# Editing a nanobody against a RelE/ParE family toxin

The target is a type II toxin-antitoxin system RelE/ParE family toxin from Streptomycetaceae.

Target sequence: MSRYRITYSHRAETGLASLAPGVRTQVESQIARSVGNDPYGHGSAPVGKDKDLRDATIGRFVIIRYKITSNALVVTVLRAVAPW

Starting nanobody, numbered sequentially along the chain: QVQLVESGGGLVQAGGSLRLSCAASGYTSSNYPFGWYRQAPGKERELVAGILLGPSSTYYADSVKGRFTISRDNAKNTVYLQMNSLKPEDTAVYYCAAFVIDDSDRRYWGQGTQVTVSS

Backbone model:
Amino acid sequence: MSRYRITYSHRAETGLASLAPGVRTQVESQIARSVGNDPYGHGSAPVGKDKDLRDATIGRFVIIRYKITSNALVVTVLRAVAPW
Amino acid sequence: QVQLVESGGGLVQAGGSLRLSCAASGYTSSNYPFGWYRQAPGKERELVAGILLGPSSTYYADSVKGRFTISRDNAKNTVYLQMNSLKPEDTAVYYCAAFVIDDSDRRYWGQGTQVTVSS
């Protein structure tokens, strides 16, 4: 039901696989609800000068980096990391 | 390139308080994740508290919840750990860590600061 289609790069899939299965499911659901509907939202920040390359915190433990392709309504999650 | 310097450790009686500071330099952005870890003799280093991209994104180990508070001052590029109601079990070397999202996803560590809690 999200406005944007969410896709995951191989490196993002590898990052998600390192999470506990319940945590991964929560993270994917939250990405769809939040980033998928408002990828430029206040909870995200651009990386450097690229407005379409963004970092956001998902839940309490995970940071994602994603690229927005607005003319195709696609968000590609490039990284998913649990820094702690 | 990223350098972290901890301060504020010392000797304190049980029930007392300490505030640790971690000053970061060499960052191109002040919004990177930080964590406080500790290591007691003969034990593995453990994450005690963490803070992600905003103040509402914090983590605390169960053993310190309600007693320790992590915070950051982005203007000073400094992260704090307020430690209250200290117990002898909190005795450890405390390390600040910063996580940089780059090609290597490298975690940077400070040199550590000793906290000793006597009864």

The structures and outcomes described here are computed predictions rather than measurements, and real binding may differ.

## The edges of the binding loops

What does S29D+G54N, in the binder's CDR1 and CDR2, do to the starting design?

The modelled interaction is about the same, so the starting design remains the incumbent, the best design so far and the basis of the next trial. Neither Ser29 nor Gly54 has a steady contact. Asp29 now grazes target Gly48, while Asn54 rests against target Ser44 and forms a backbone-to-backbone hydrogen bond with target Thr57. Added contacts evidently need not add up to a gain.

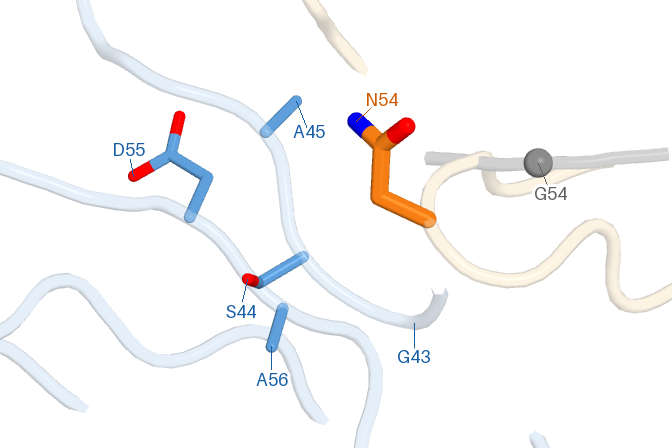
G54N near target Ser44, Asp55 and Ala56, with the old binder laid onto the new pose, the old side chain gray, the new one orange and target residues blue. In every panel, a dashed line is a polar contact in that particular model; the text counts only contacts that most of the models share.

How does F34M+S104N, in CDR1 and CDR3, compare?

No real change is predicted, and the incumbent stays. Binder position 34 only brushes target Trp84, whether it holds aromatic Phe or flexible Met. Position 104 is just as marginal to target Arg11 with Ser or Asn, which probably explains the indifference.

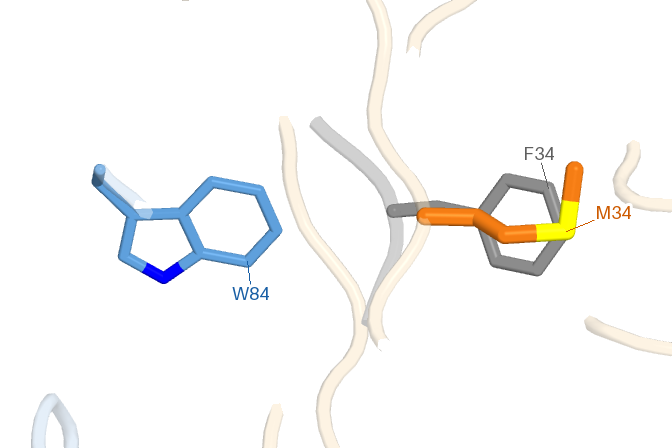
F34M beside target Trp84.

What happens with F34M+S57P+R107F, one edit in each CDR?

This is a predicted gain, and all three edits enter the incumbent. Binder Ser57 only skims target Thr57 and Gly59, whereas Pro57 settles against target Thr57 and Arg60 and may stiffen CDR2. Binder Arg107 hydrogen-bonds to the backbone of target Pro83; Phe107 instead lies against Pro83 and Trp84, rings that suit an aromatic partner. Met34 remains peripheral, so the other two edits are likelier contributors, though neither is tested alone.

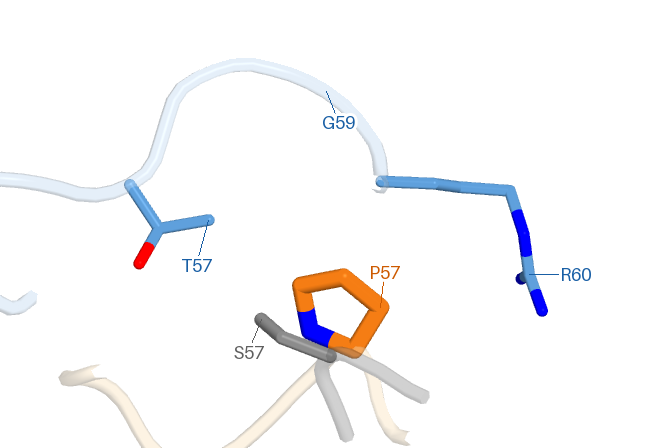
S57P with target Thr57, Gly59 and Arg60.

Does S29Y+G54N, in CDR1 and CDR2, make a difference?

The prediction is essentially level, and neither edit is kept. Binder Ser29 lightly touches target Asp55, while the larger Tyr29 leans on target Gly48. Binder position 54 trades a faint contact with target Thr57 for one with Gly43. Meanwhile binder Pro33 stops packing against target Trp84, which may offset whatever the tyrosine adds.

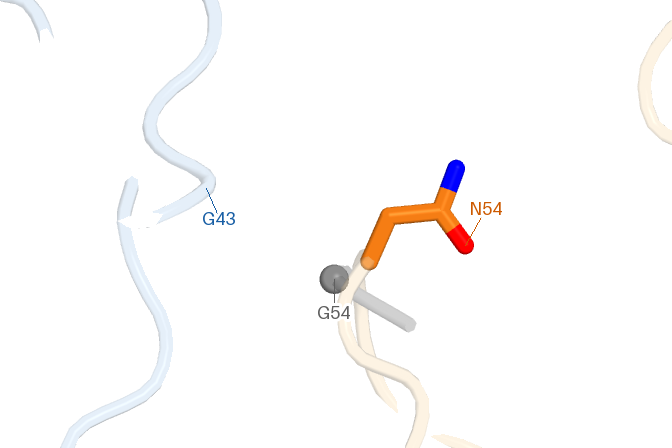
G54N beside target Gly43.

## Along the target's strands

What comes of G35Q+D105Q, in CDR1 and CDR3?

The pair is expected to hurt badly and is dropped. The variant cannot be placed reliably on the target, so only the old contacts offer clues. Binder Asp105 forms a salt bridge with target Arg79, which neutral glutamine cannot reproduce. Binder Gly35 sits at the edge of target Trp84, where a side chain may not fit. Either edit could be responsible.

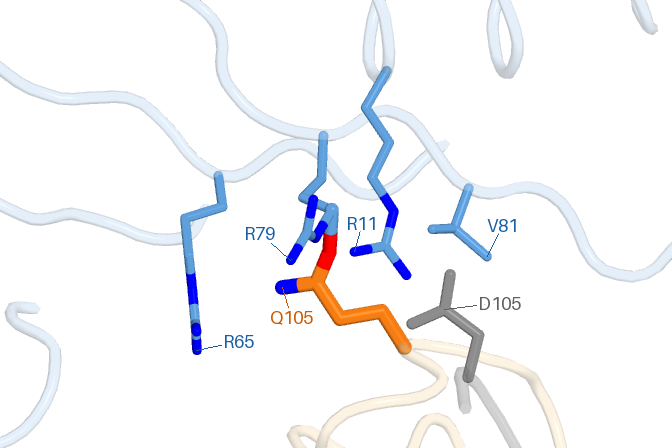
D105Q with target Arg11, Arg65, Arg79 and Val81.

How does S30D+D102L fare in those same loops?

The modelled interaction gets weaker, so the incumbent stands. Binder Asp102 has a backbone hydrogen bond to target Arg79, but Leu102 holds no lasting contact. Binder Asp30 merely brushes target Pro46 and Gly48, where Ser30 has no steady partner. The missing hydrogen bond is a plausible cause, perhaps because leucine shifts the loop.

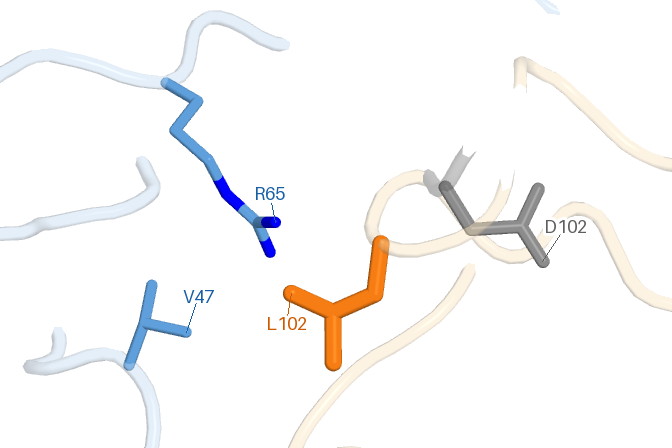
D102L with target Val47 and Arg65.

What is the effect of L53F+F99K+F107P, across CDR2 and CDR3?

A large predicted loss follows, and the edits are discarded. In the incumbent, Leu53 fits against target Asp55, Ala56 and Ile63, with a backbone hydrogen bond to target Thr57. Binder Phe99 covers target Val81 and Pro83, and binder Phe107 meets Pro83 and Trp84. The variant has no dependable placement to inspect. Extra bulk at 53, a charge facing a nonpolar patch at 99 and a constrained backbone at 107 are all possible causes.

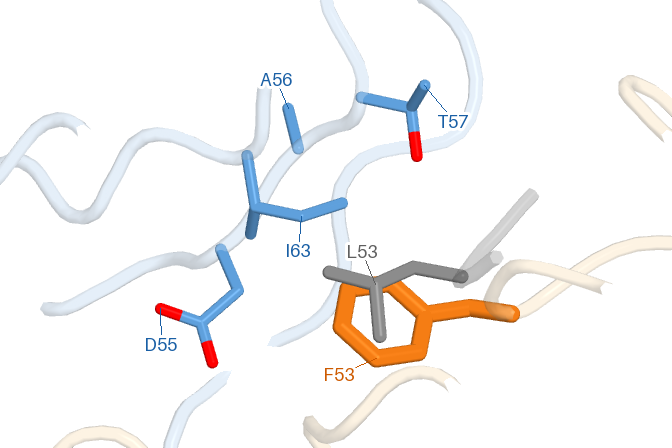
L53F near target Asp55, Ala56, Thr57 and Ile63, with the variant laid onto the earlier design's pose.

What if G35Y+F99W puts large aromatics into CDR1 and CDR3?

The modelled interaction gets far weaker, and the incumbent is unchanged. Binder Gly35 borders target Trp84, and binder Phe99 lies on neighboring Val81 and Pro83. Nonpolar rings suit this surface in principle, but these may crowd it or the nanobody's own loops. That remains a guess, since the variant's position on the target is uncertain.

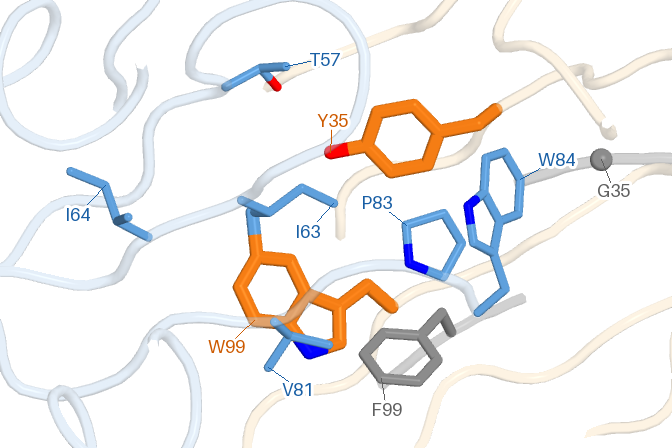
G35Y+F99W with target Ile63, Val81, Pro83 and Trp84.

## CDR1 and its neighbors

Where does S29Y+S56G, in CDR1 and CDR2, lead?

It is expected to help, and becomes the incumbent. Where binder Ser29 scarcely reaches target Asp55, Tyr29 hydrogen-bonds to it and lies against target Pro46 and Val47, a setting suited to a ring with a polar tip. Binder position 56 skims target Thr57 before and after. Since S29Y sits differently and brings no gain alongside G54N, its effect may depend on context, and flexible Gly56 may contribute.

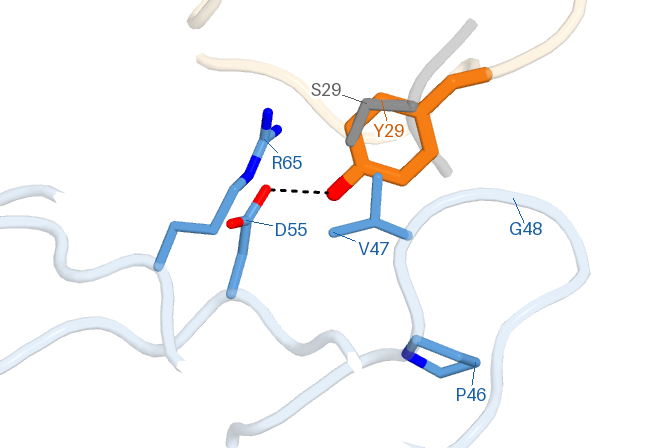
S29Y among target Pro46, Val47, Asp55 and Arg65.

How does the design respond to Y29D+P57N, again in CDR1 and CDR2?

The predicted loss is large, so binder Tyr29 and Pro57 stay. Asp29 makes a backbone-to-backbone hydrogen bond with target Gly48 but gives up the tyrosine's packing and its bond to Asp55. Asn57 only grazes target Thr57 and leaves Arg60. Binder Pro33 and Leu52 also come away from target Pro83, and Leu52 from Phe61. New packing between binder Tyr37 and target Trp84 apparently cannot make up for this.

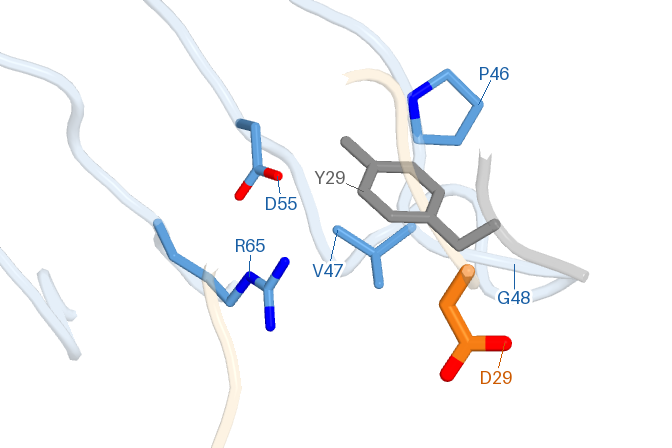
Y29D with target Pro46, Val47, Gly48 and Asp55.

What about P33Y+F99M, in CDR1 and CDR3?

This trial is expected to hurt severely and is set aside. Binder Pro33 nestles among target Ile63, Pro83 and Trp84, while binder Phe99 meets Val81 and Pro83. No trustworthy arrangement emerges for the variant. Tyrosine may be too big for the proline's niche, and methionine lacks phenylalanine's flat face, but their effects cannot be separated.

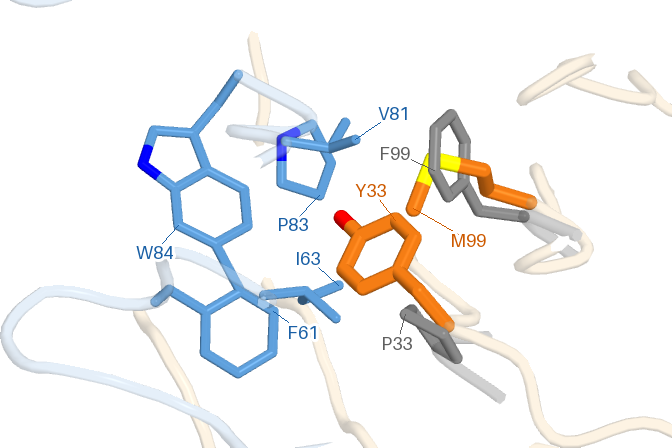
P33Y+F99M with target Ile63, Val81, Pro83 and Trp84.

## Around the tip of CDR3

What does G54N+D102G, in CDR2 and CDR3, bring?

The modelled interaction gets stronger, and both edits are carried forward. Binder position 54 has no steady contact either way, and Gly102 keeps the backbone hydrogen bond to target Arg79, so that bond needs no aspartate. Elsewhere, binder Leu52 and Leu53 gain packing against target Thr57, while binder Phe107 loosens from Trp84. Glycine may let CDR3 relax, but the edited residues' own contacts do not explain the gain.

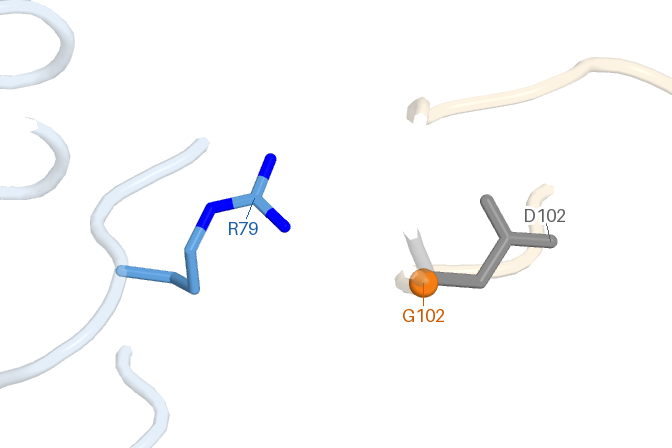
D102G beside target Arg79.

Does Y59F+S104Y, in CDR2 and CDR3, shift the prediction?

The modelled interaction holds roughly steady, and the incumbent is retained. Binder Tyr59 rests on target Phe61, whereas Phe59 only brushes Phe61 and Trp84. Binder Tyr104 loses the serine's faint touch on target Arg11. Binder Phe107 regains its packing against Trp84, so these small shifts may cancel.

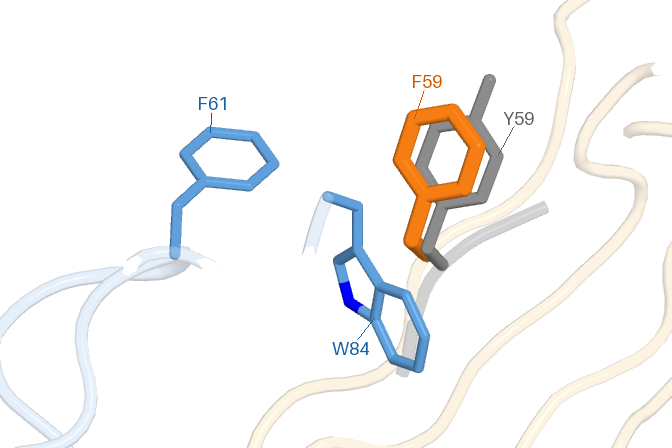
Y59F with target Phe61 and Trp84.

How does Y29H+G102P, in CDR1 and CDR3, turn out?

It gives a large predicted loss and is not adopted. Binder His29 still lies against target Val47 but lacks the tyrosine's hydrogen bond to Asp55. Binder Pro102 loses the backbone bond to target Arg79 and only skims it and Arg65. Proline has no amide hydrogen and restricts the backbone, either of which could matter here. Binder Ile101 also slips off Arg79, and Leu52 and Leu53 off target Thr57.

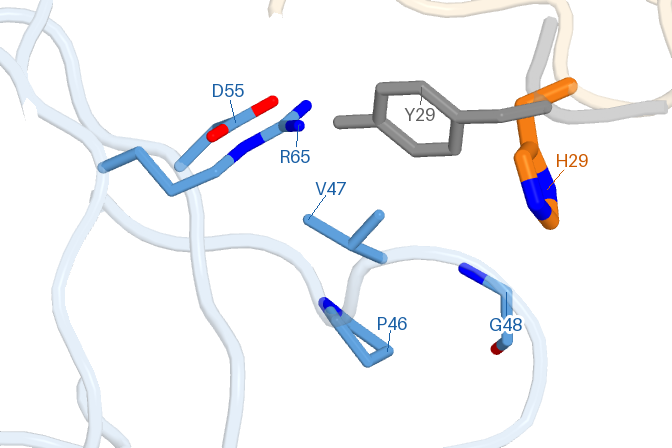
Y29H with target Pro46, Val47, Asp55 and Arg65.

## The nonpolar center and its rim

What follows from Y29L+P33W+D103E, spanning CDR1 and CDR3?

These edits are expected to hurt greatly, and none is kept. With no reliable placement, the new contacts are unknown. Leucine cannot supply the hydrogen bond from binder Tyr29 to target Asp55, and tryptophan may overfill binder Pro33's place against Ile63, Pro83 and Trp84. D103E keeps the charge at a position with a backbone hydrogen bond to target Arg11, so it looks the mildest of the three.

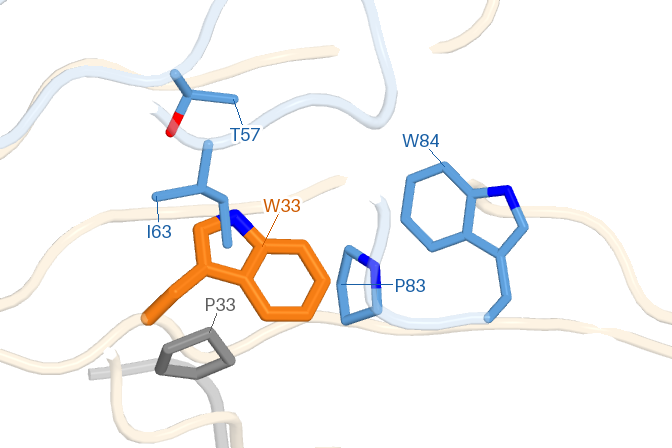
P33W with target Thr57, Ile63, Pro83 and Trp84.

How does G35T+Y59L+F107Y, spread over all three CDRs, compare with the incumbent?

The modelled interaction is much weaker, and the incumbent holds. Binder Thr35, like glycine, just reaches target Trp84. Binder Leu59 leans on Trp84 instead of the tyrosine's partner Phe61. Binder Tyr107 hydrogen-bonds to the backbone of target Pro83, which Phe107 only grazes. However, binder Pro33 and framework Leu47 lose their packing against Trp84, and Leu52 against target Thr57, suggesting that the new contacts displace more valuable ones.

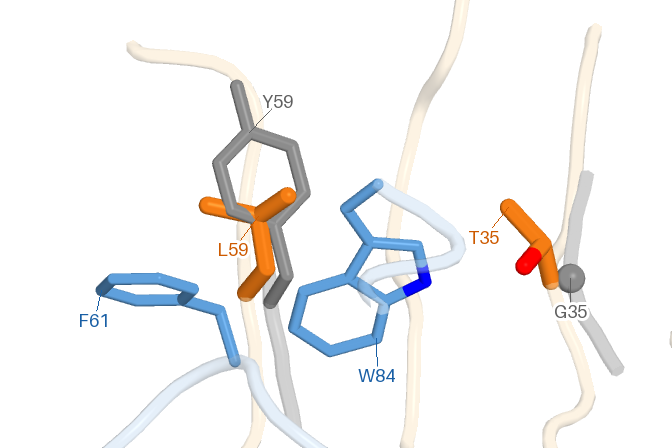
G35T+Y59L with target Phe61 and Trp84.

What does L53W+P57R do within CDR2?

The result is a heavy predicted loss, and both edits are left behind. Binder Trp53 keeps the leucine's contacts with target Asp55 and Ala56, but spreads over Gly43, Ser44 and Ala45 in place of Thr57 and Ile63. Binder Arg57 still meets target Thr57, trading the proline's packing against Arg60 for a hydrogen bond to the Gly59 backbone. Binder Leu52 loses target Ile63 and Pro83, so the bulkier loop seems drawn away from the nonpolar center.

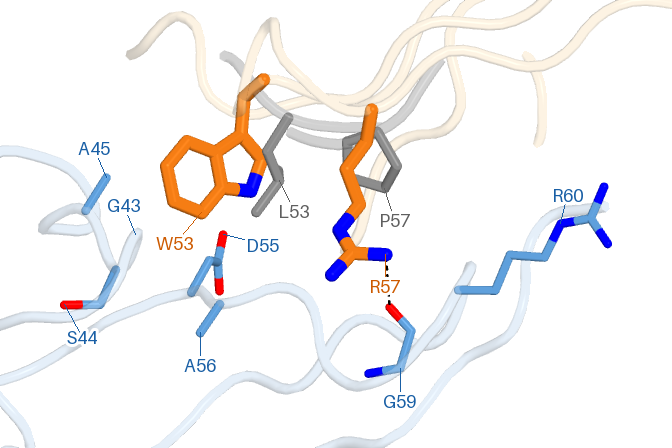
L53W+P57R with target Gly43, Ser44, Ala45, Asp55, Ala56, Gly59 and Arg60.

And what of N31M+F99W, in CDR1 and CDR3?

The pair is expected to hurt considerably, leaving the incumbent in place. Binder Met31 loses the asparagine's light contacts with target Ala45 and Asp55. Binder Trp99 keeps target Pro83 but, unlike Phe99, misses Val81. Binder Tyr29 swaps its packing against target Val47 for a backbone hydrogen bond with Gly48, and binder Ile101 picks up Ile63. Both trials containing F99W fare poorly, which casts suspicion on the larger ring without isolating it.

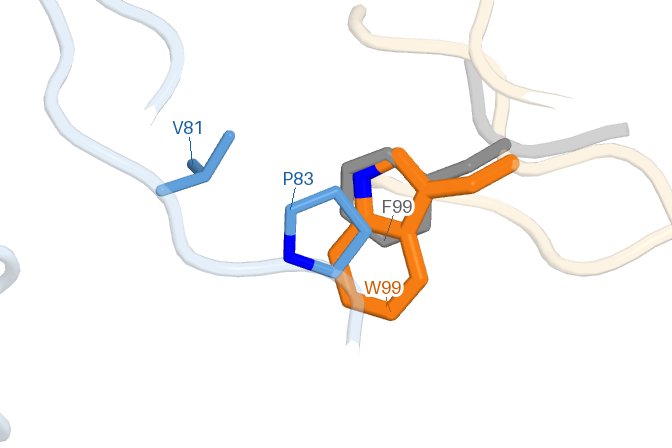
F99W beside target Val81 and Pro83.

What does V100I+D103F do within CDR3?

It yields a predicted gain and becomes the incumbent. Binder position 100 has no steady contact as Val or Ile, and Phe103 keeps the backbone hydrogen bond that Asp103 makes to target Arg11. The new contact lies elsewhere, a hydrogen bond from binder Tyr29 to target Arg65. The loops may settle differently, but the local contacts leave the gain unexplained.

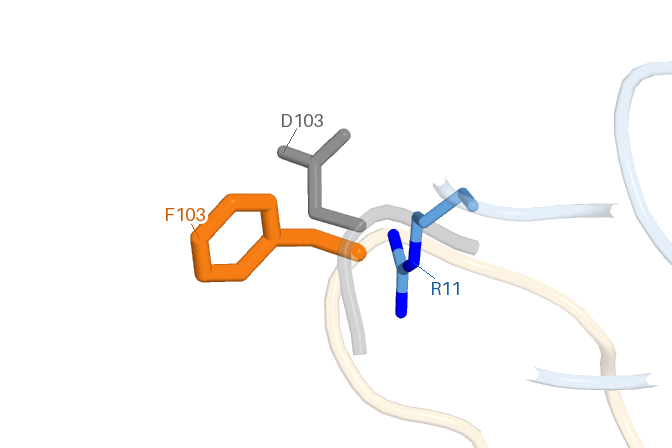
D103F beside target Arg11.

## The whole interface

Which design comes out best?

The last incumbent does, carrying S29Y+F34M+G54N+S56G+S57P+V100I+D102G+D103F+R107F. It represents a large predicted gain over the start, and its interface is modelled with confidence.

Final sequence: QVQLVESGGGLVQAGGSLRLSCAASGYTYSNYPMGWYRQAPGKERELVAGILLNPGPTYYADSVKGRFTISRDNAKNTVYLQMNSLKPEDTAVYYCAAFIIGFSDRFYWGQGTQVTVSS

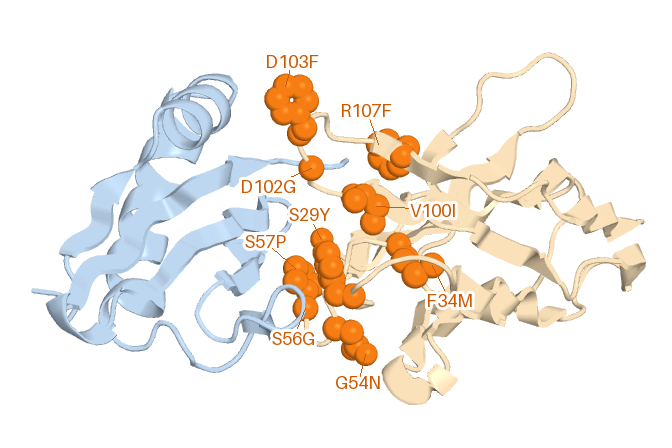
The final complex, with the target pale blue, the binder pale orange and side chains that differ from the start as orange spheres.

What does this target want from a binder?

The predictions favor a closely fitted nonpolar center over target Phe61, Ile63, Val81, Pro83 and Trp84. The binder supplies it with compact Pro33, aliphatic Leu47, Leu52, Leu53 and Ile101, and aromatic Phe99. At the rim, they favor tyrosine at binder position 29, able to lie on target Val47 while hydrogen-bonding to Asp55 or Arg65, and proline at binder position 57, against target Thr57 and Arg60.

In CDR3, the favored designs keep backbone hydrogen bonds from positions 101, 102 and 103 to target Arg65, Arg79 and Arg11, respectively. Despite those arginines, glycine serves at 102 and phenylalanine at 103; the acid that stays is binder Asp105, salt-bridged to Arg79.

The predictions disfavor variants with larger rings at binder positions 33, 53 or 99, a side chain at 35, leucine or proline at 102, or replacements for Tyr29, Pro57, Phe99 or Asp105. Those edits all come in combinations, so each warning is an inference. Overall, the predictions favor new contacts that leave the central packing and the CDR3 backbone bonds in place.